# Reading a nanobody interface with a Methylococcus protein

The target is putative suppressor for copper-sensitivity D from Methylococcus, or possibly one domain of it: MAHRWRRALRWGAVVALFFAVQGVLNRDMASGPAPAIEGSFLDGSPASLDGLRGRPALVYFWASWCPICGTMEDEIGVLARDHAVITVAYQSGDAGEVARHVAERRLDWRVVPDPDGTIGAAYGIRGVPAFFVLGPDGTIHSRNVGFTPEWLLRLRLWLAAG

The starting binder is a nanobody (VHH): EVQLVESGGGLVQPGGSLTLSCAASGFTFSAYYDAWYRQAPGKKRELVAAIFVSGVIYYMDSVKGRFTISRDNAKNSVYLQMNSLRAEDTAVYYCARVIIVRKNGVSWGQGTLVTVSS

Predicted structure:
Amino acid sequence: MAHRWRRALRWGAVVALFFAVQGVLNRDMASGPAPAIEGSFLDGSPASLDGLRGRPALVYFWASWCPICGTMEDEIGVLARDHAVITVAYQSGDAGEVARHVAERRLDWRVVPDPDGTIGAAYGIRGVPAFFVLGPDGTIHSRNVGFTPEWLLRLRLWLAAG
Amino acid sequence: EVQLVESGGGLVQPGGSLTLSCAASGFTFSAYYDAWYRQAPGKKRELVAAIFVSGVIYYMDSVKGRFTISRDNAKNSVYLQMNSLRAEDTAVYYCARVIIVRKNGVSWGQGTLVTVSS
């Protein structure tokens, strides 16, 4: 009897700590209107959030040195086919270095190089992978850092539409 | 759908030159990039060079200064000029077009064999 109650309290504390850590990791991330993304996609077209207005969108920060980001490549590709997705290559080198990674991995996403981390700083990220789900008006409806399964990103995008 | 056809492969002596061509047929409305890959027997396919519409170009280290990738938009074609060829450049060369934000976004050619041998 006492062992079951102490075990329940330990798991309750673990869960509480998990959410407390998540809150700390996310507290500095941008909220409200999404910060502008300045620059160009690798294909040379200008990067802008303005073209995403009227539908939910995902702004995804990743890095070429991030192993967790590597494991998410397929699910981001699947999302990008069905949803408006812009990705930012956070501190992954200049356009040529990002292009190397993109072509080696054969990524088919829209990519904005962020070699100095200026875009990431505007969004307040402290690590990658990081996700910002925007509503149709360009406001941030949800934000998080760390591995995020595809179904949860889809759910957040669906909720941001409504 | 985009179809890619490589040509220009063949047998060449060390120090020689070849120009590989990749003609794309079909219309691409989306953004894309083109790349050349190669696969030697018993080895993994590796990226040789890539060219983005922006003009951003990448070369693998072992081919820098010897190979030049270029695109002719009017002919919807991409080229790989290979100079100062070495035995280690022997491989099947593939061109690919990666179409941004598209299901099955990579189109591959059939490959063209380049043999560098005395």

The site centres on a target helix that includes A95 to E104 and the loop that follows, R106 to R110. Another target loop, F41 to G44, and the helical residues A80 and R81 complete it. The nanobody meets this surface with its variable loops, CDR1, CDR2 and CDR3, and with framework residues Y37, L47 and W108. Numbering is sequential along each chain and follows no antibody scheme.

All structures and binding outcomes here come from computational prediction, not measurement. Each mutant is made from, and compared with, the baseline, meaning the best design so far.

## CDR3 and the tyrosines facing the helix

With I99F in CDR3, computed binding goes down sharply. Binder I99 only grazes target D108, yet with phenylalanine there the nanobody can no longer be placed reliably. So slight a contact does not explain the loss, though the rigid ring may disturb the shape of CDR3.

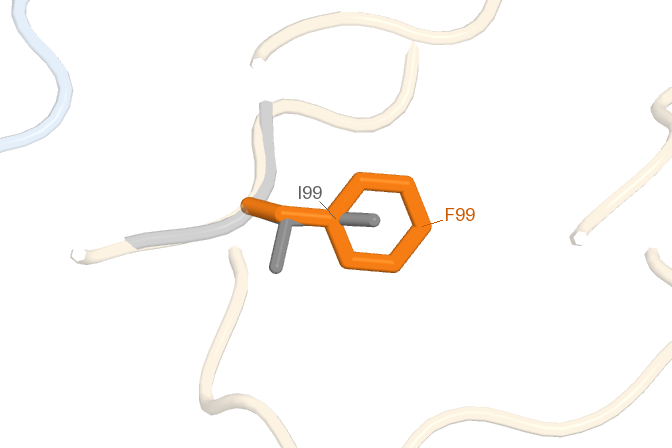
Close-up of I99F, with the old side chain gray and the new one orange; target residues, blue in these views, are too distant to appear here. The close-ups each come from a single predicted structure, whose polar contacts are dashed; the text goes by what most predictions agree on, which may be fewer bonds.

Y58L, in CDR2, is predicted to impair binding severely. Binder Y58 lies against target R100, whereas the leucine mutant has no dependable docking arrangement. A flat aromatic ring is a good partner for arginine, and a shorter, branched side chain probably cannot replace it.

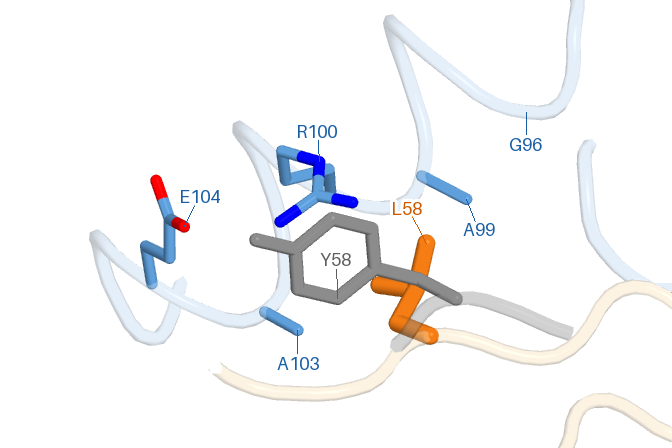
Y58L beside target G96, A99, R100, A103 and E104.

The CDR1 mutation Y33N makes the modelled interaction much weaker. Binder Y33 rests on target V102 and A103 and hydrogen-bonds to the backbone of target V102 and L107. With asparagine, the binding geometry becomes uncertain. Its amide can form hydrogen bonds, but it likely lacks the reach and surface of tyrosine.

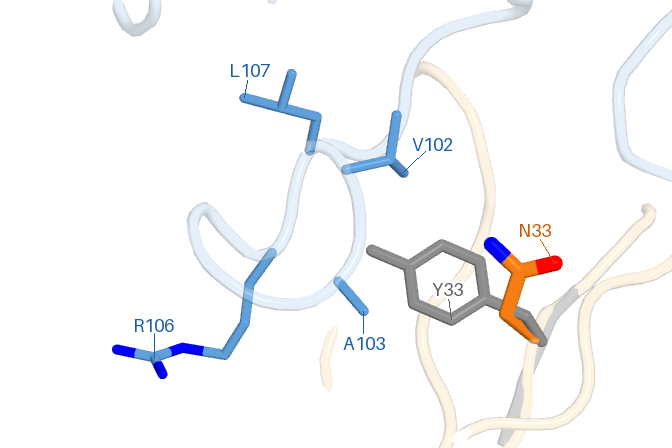
Y33N laid onto the baseline pose, with target V102, A103, R106 and L107.

Under Y58N, the modelled interface deteriorates badly. The tyrosine that met target R100 is gone, and no convincing complex emerges. Since neither hydrophobic leucine nor polar asparagine substitutes at binder position 58, the large aromatic side chain itself seems to matter.

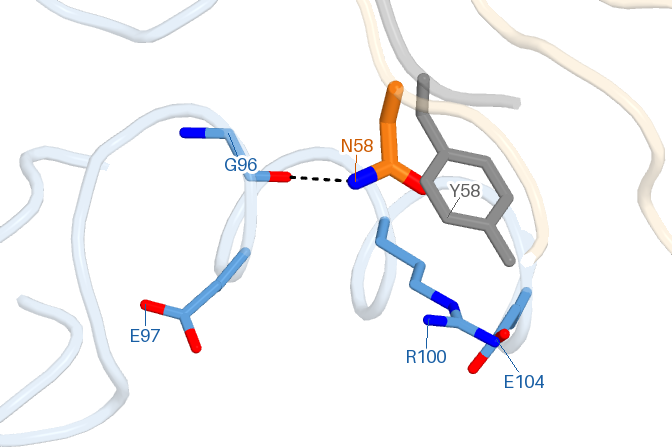
Y58N near target G96, E97, R100 and E104.

## CDR2 and the edge of CDR3

V53G makes the modelled interaction much stronger, and this mutant becomes the baseline. Binder V53 only brushes target D43, and glycine is similarly light against target L42, D43 and G44. The telling change is next door: binder S54 moves its packing and its backbone-to-backbone hydrogen bond from target D43 to L42. Glycine allows backbone angles that valine resists, so it plausibly lets CDR2 settle against this loop. Elsewhere, binder V106 loses contact with target R106.

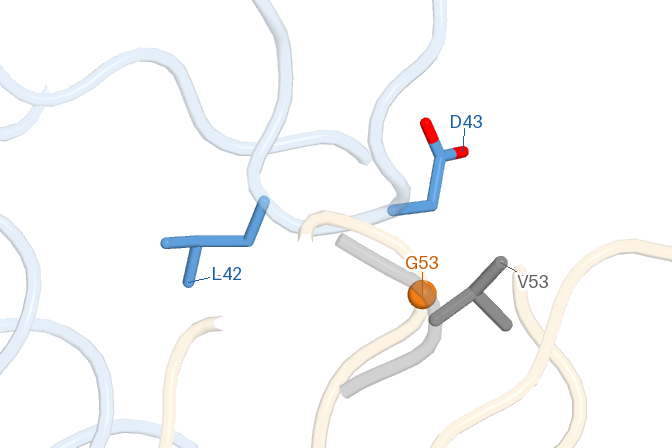
V53G with target L42 and D43.

I99L leaves computed binding about where it was and is not carried forward. Leucine skims target D108 as isoleucine does, and binder V106 regains its contact with target R106. Binder position 99 appears to accept an aliphatic residue of the same size more readily than the larger phenylalanine.

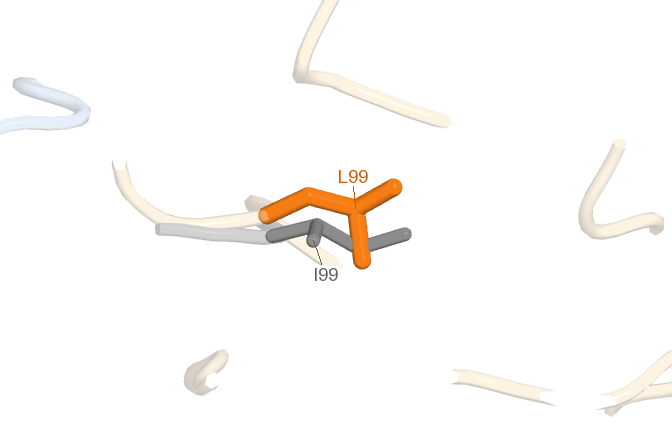
I99L, with no target residue near enough to be drawn.

G53R is expected to hurt a great deal. Where glycine sits lightly beside target L42 to G44, arginine leaves the nanobody without a well-defined placement. A positive charge might seem a natural match for target D43, but any attraction is apparently outweighed by added bulk or lost backbone freedom.

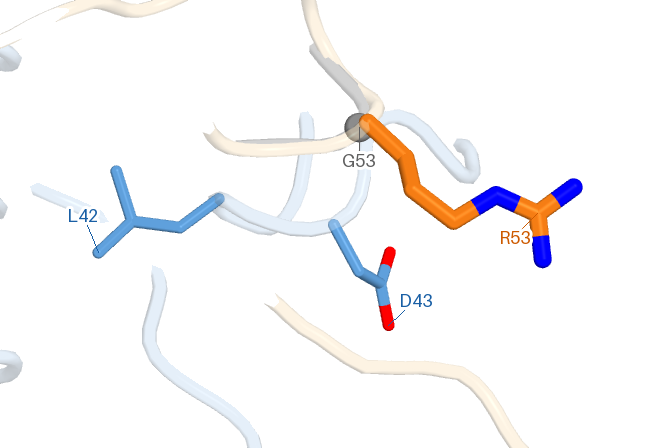
G53R alongside target L42 and D43.

V56S sends computed binding steeply down. Binder V56 makes a hydrophobic contact with A95 on the target helix, and the serine mutant yields no trustworthy complex. A small polar side chain is probably a poor cover for the alanine methyl group.

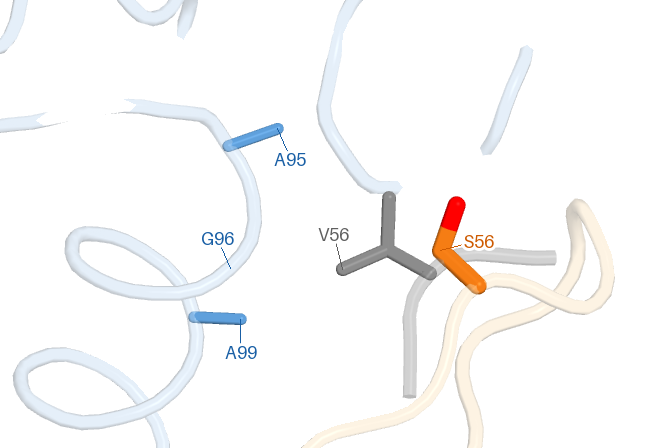
V56S superimposed on the baseline pose, with target A95, G96 and A99.

With G53S, the modelled interaction gets weaker. Serine replaces glycine's faint contacts with a hydrogen bond to the backbone of target D43, and the backbone of binder R102 gains one to target R81. However, binder S54 loses its packing and backbone-to-backbone bond with target L42. New hydrogen bonds evidently need not repay the loss of a well-seated loop.

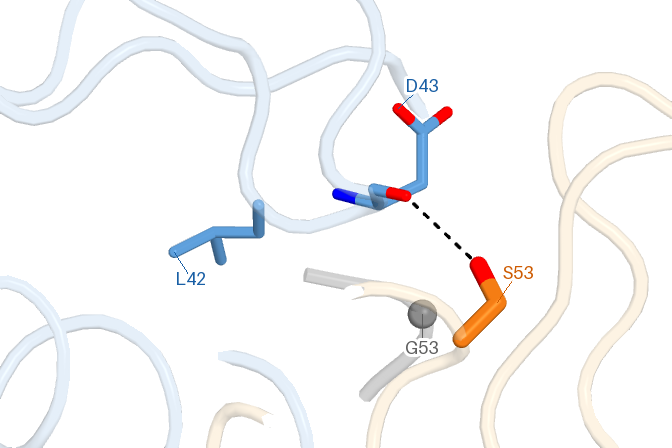
G53S next to target L42 and D43.

G53Y is predicted to impair binding heavily. Despite its size, the tyrosine makes only glancing contact with target D43. Binder S54 again gives up its packing and backbone pairing with target L42, and it leans on D43 as in the starting design. This supports the idea that position 53 acts through its neighbour.

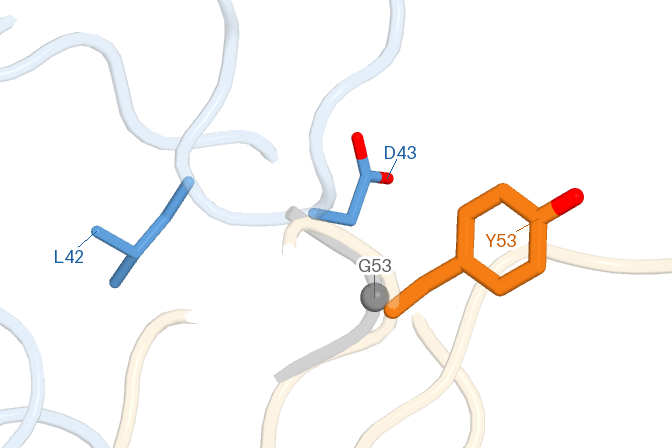
G53Y shown with target L42 and D43.

## The loop after the helix

Y33K causes the modelled interface to deteriorate sharply. Tyrosine's contacts with target V102, A103 and L107 give way to an uncertain binding arrangement. Lysine is longer than asparagine and can also donate hydrogen bonds, so reach alone seems insufficient without a rigid ring to position the donor.

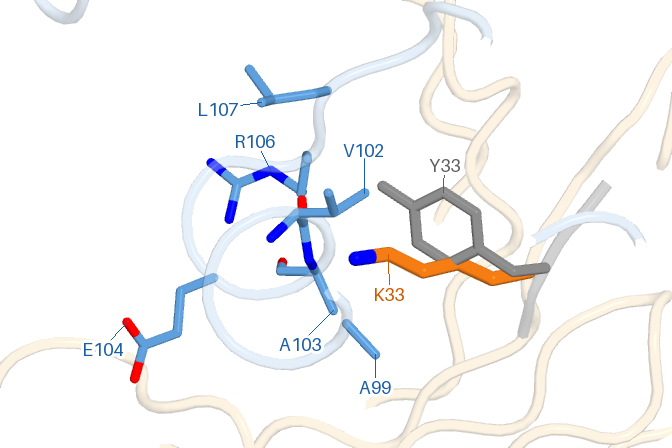
Y33K laid onto the baseline pose, among target A99, V102, A103, E104, R106 and L107.

After I100K, predicted binding is essentially unchanged, and the baseline keeps isoleucine. Binder I100 rests against target D108, while lysine turns to target D43 and forms a salt bridge. Binder Y32 gains contacts with target L42 and D43 and a hydrogen bond to the backbone of target V111. In exchange, binder A31 leaves target D43, binder S54 stops packing against target L42, and binder Y33 loses its bond to target V102. Gains and losses appear to cancel.

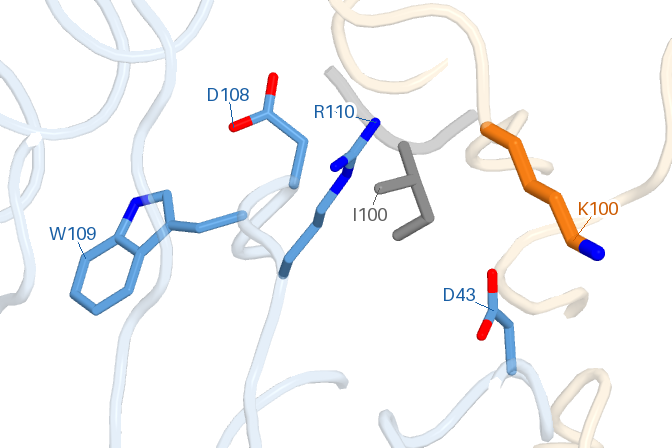
I100K with target D43, D108, W109 and R110.

Y33F makes the modelled interaction far weaker. Phenylalanine still lies on target V102 and A103, but without a hydroxyl it cannot bond to the backbone of target V102 and L107. The return of binder V106 to target R106 does not compensate. Because the ring contacts survive, this mutant points to the hydroxyl as a key part of what Y33 provides.

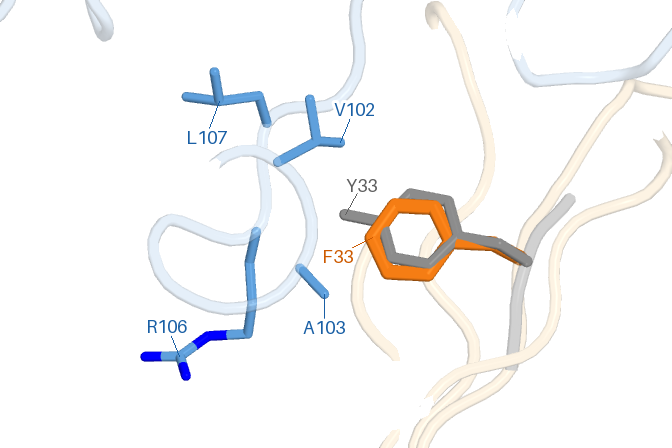
Y33F beside target V102, A103, R106 and L107.

With V101S, computed binding goes up, and the mutation joins V53G in the baseline. Serine keeps valine's backbone-to-backbone hydrogen bond with target D108 and adds a contact with target A80, perhaps because a smaller side chain fits more closely there. Binder V106 also meets target R106 again, although that contact returns in I99L and Y33F without a predicted gain.

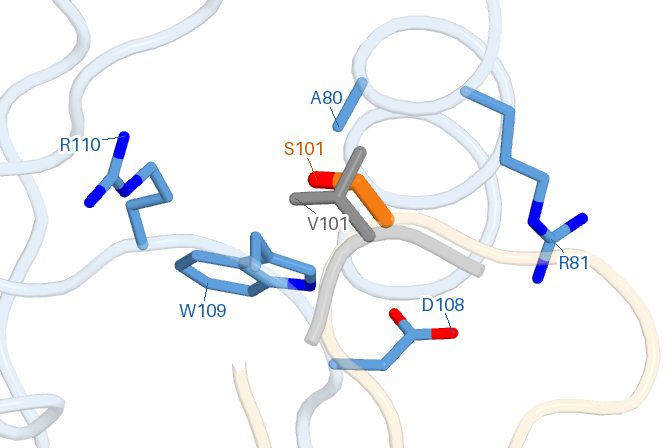
V101S among target A80, R81, D108, W109 and R110.

## CDR2 against the target's L42 loop

G53I is expected to hurt severely. Isoleucine presses on target D43 more fully than glycine does, and binder V98 gains a contact with target R106. But binder S54 shifts from target L42 to D43, losing its backbone pairing, and binder V56 comes away from target A95. Like valine, isoleucine branches close to the backbone and probably restricts the shape of CDR2.

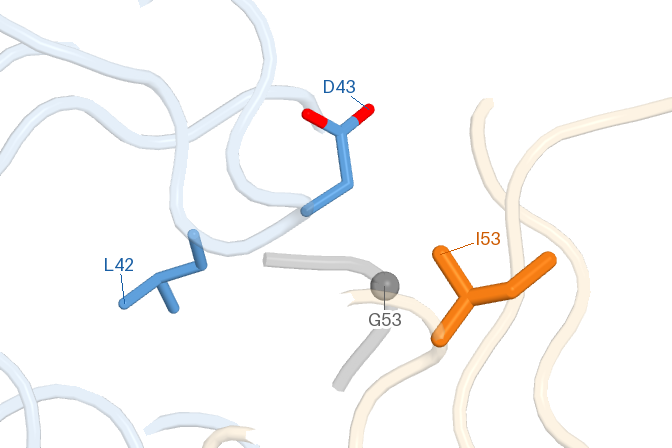
G53I near target L42 and D43.

## What this target wants from a binder

The best design in the series is V53G/V101S, with predicted binding far stronger than that of the start: EVQLVESGGGLVQPGGSLTLSCAASGFTFSAYYDAWYRQAPGKKRELVAAIFGSGVIYYMDSVKGRFTISRDNAKNSVYLQMNSLRAEDTAVYYCARVIISRKNGVSWGQGTLVTVSS

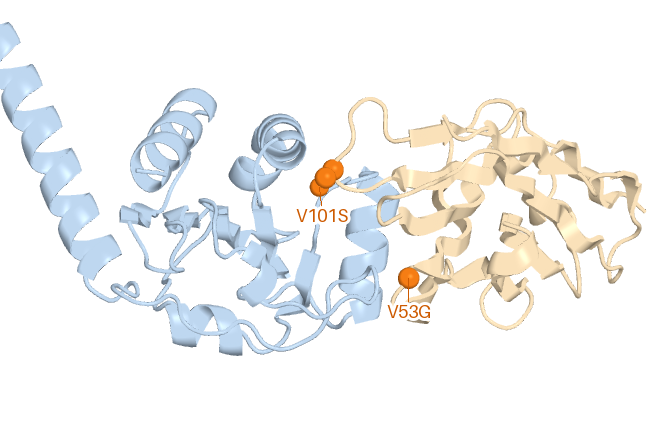
The whole final complex, with the target pale blue, the binder pale orange and the V53G/V101S positions as orange spheres.

Along the target helix, the predictions favor tyrosine at binder position 33, with its ring on target V102 and A103 and its hydroxyl bonded to the target backbone. They also favor tyrosine at position 58 against target R100, and hydrophobic valine at position 56 against target A95. Binder Y37, L47, F52 and W108 add to the modelled interface, but no mutant tests them.

At the target loops, the predictions favor small residues that accommodate backbone pairing. Glycine at binder position 53 appears to let S54 pair with target L42, and serine at position 101 keeps the bond to target D108 while reaching A80. There is some latitude in CDR3, where position 99 accepts isoleucine or leucine and position 100 accepts isoleucine or lysine.

The changes to avoid, on these predictions, are adding a side chain at binder position 53, replacing Y33 or Y58, putting a small polar residue at position 56, and placing phenylalanine at position 99.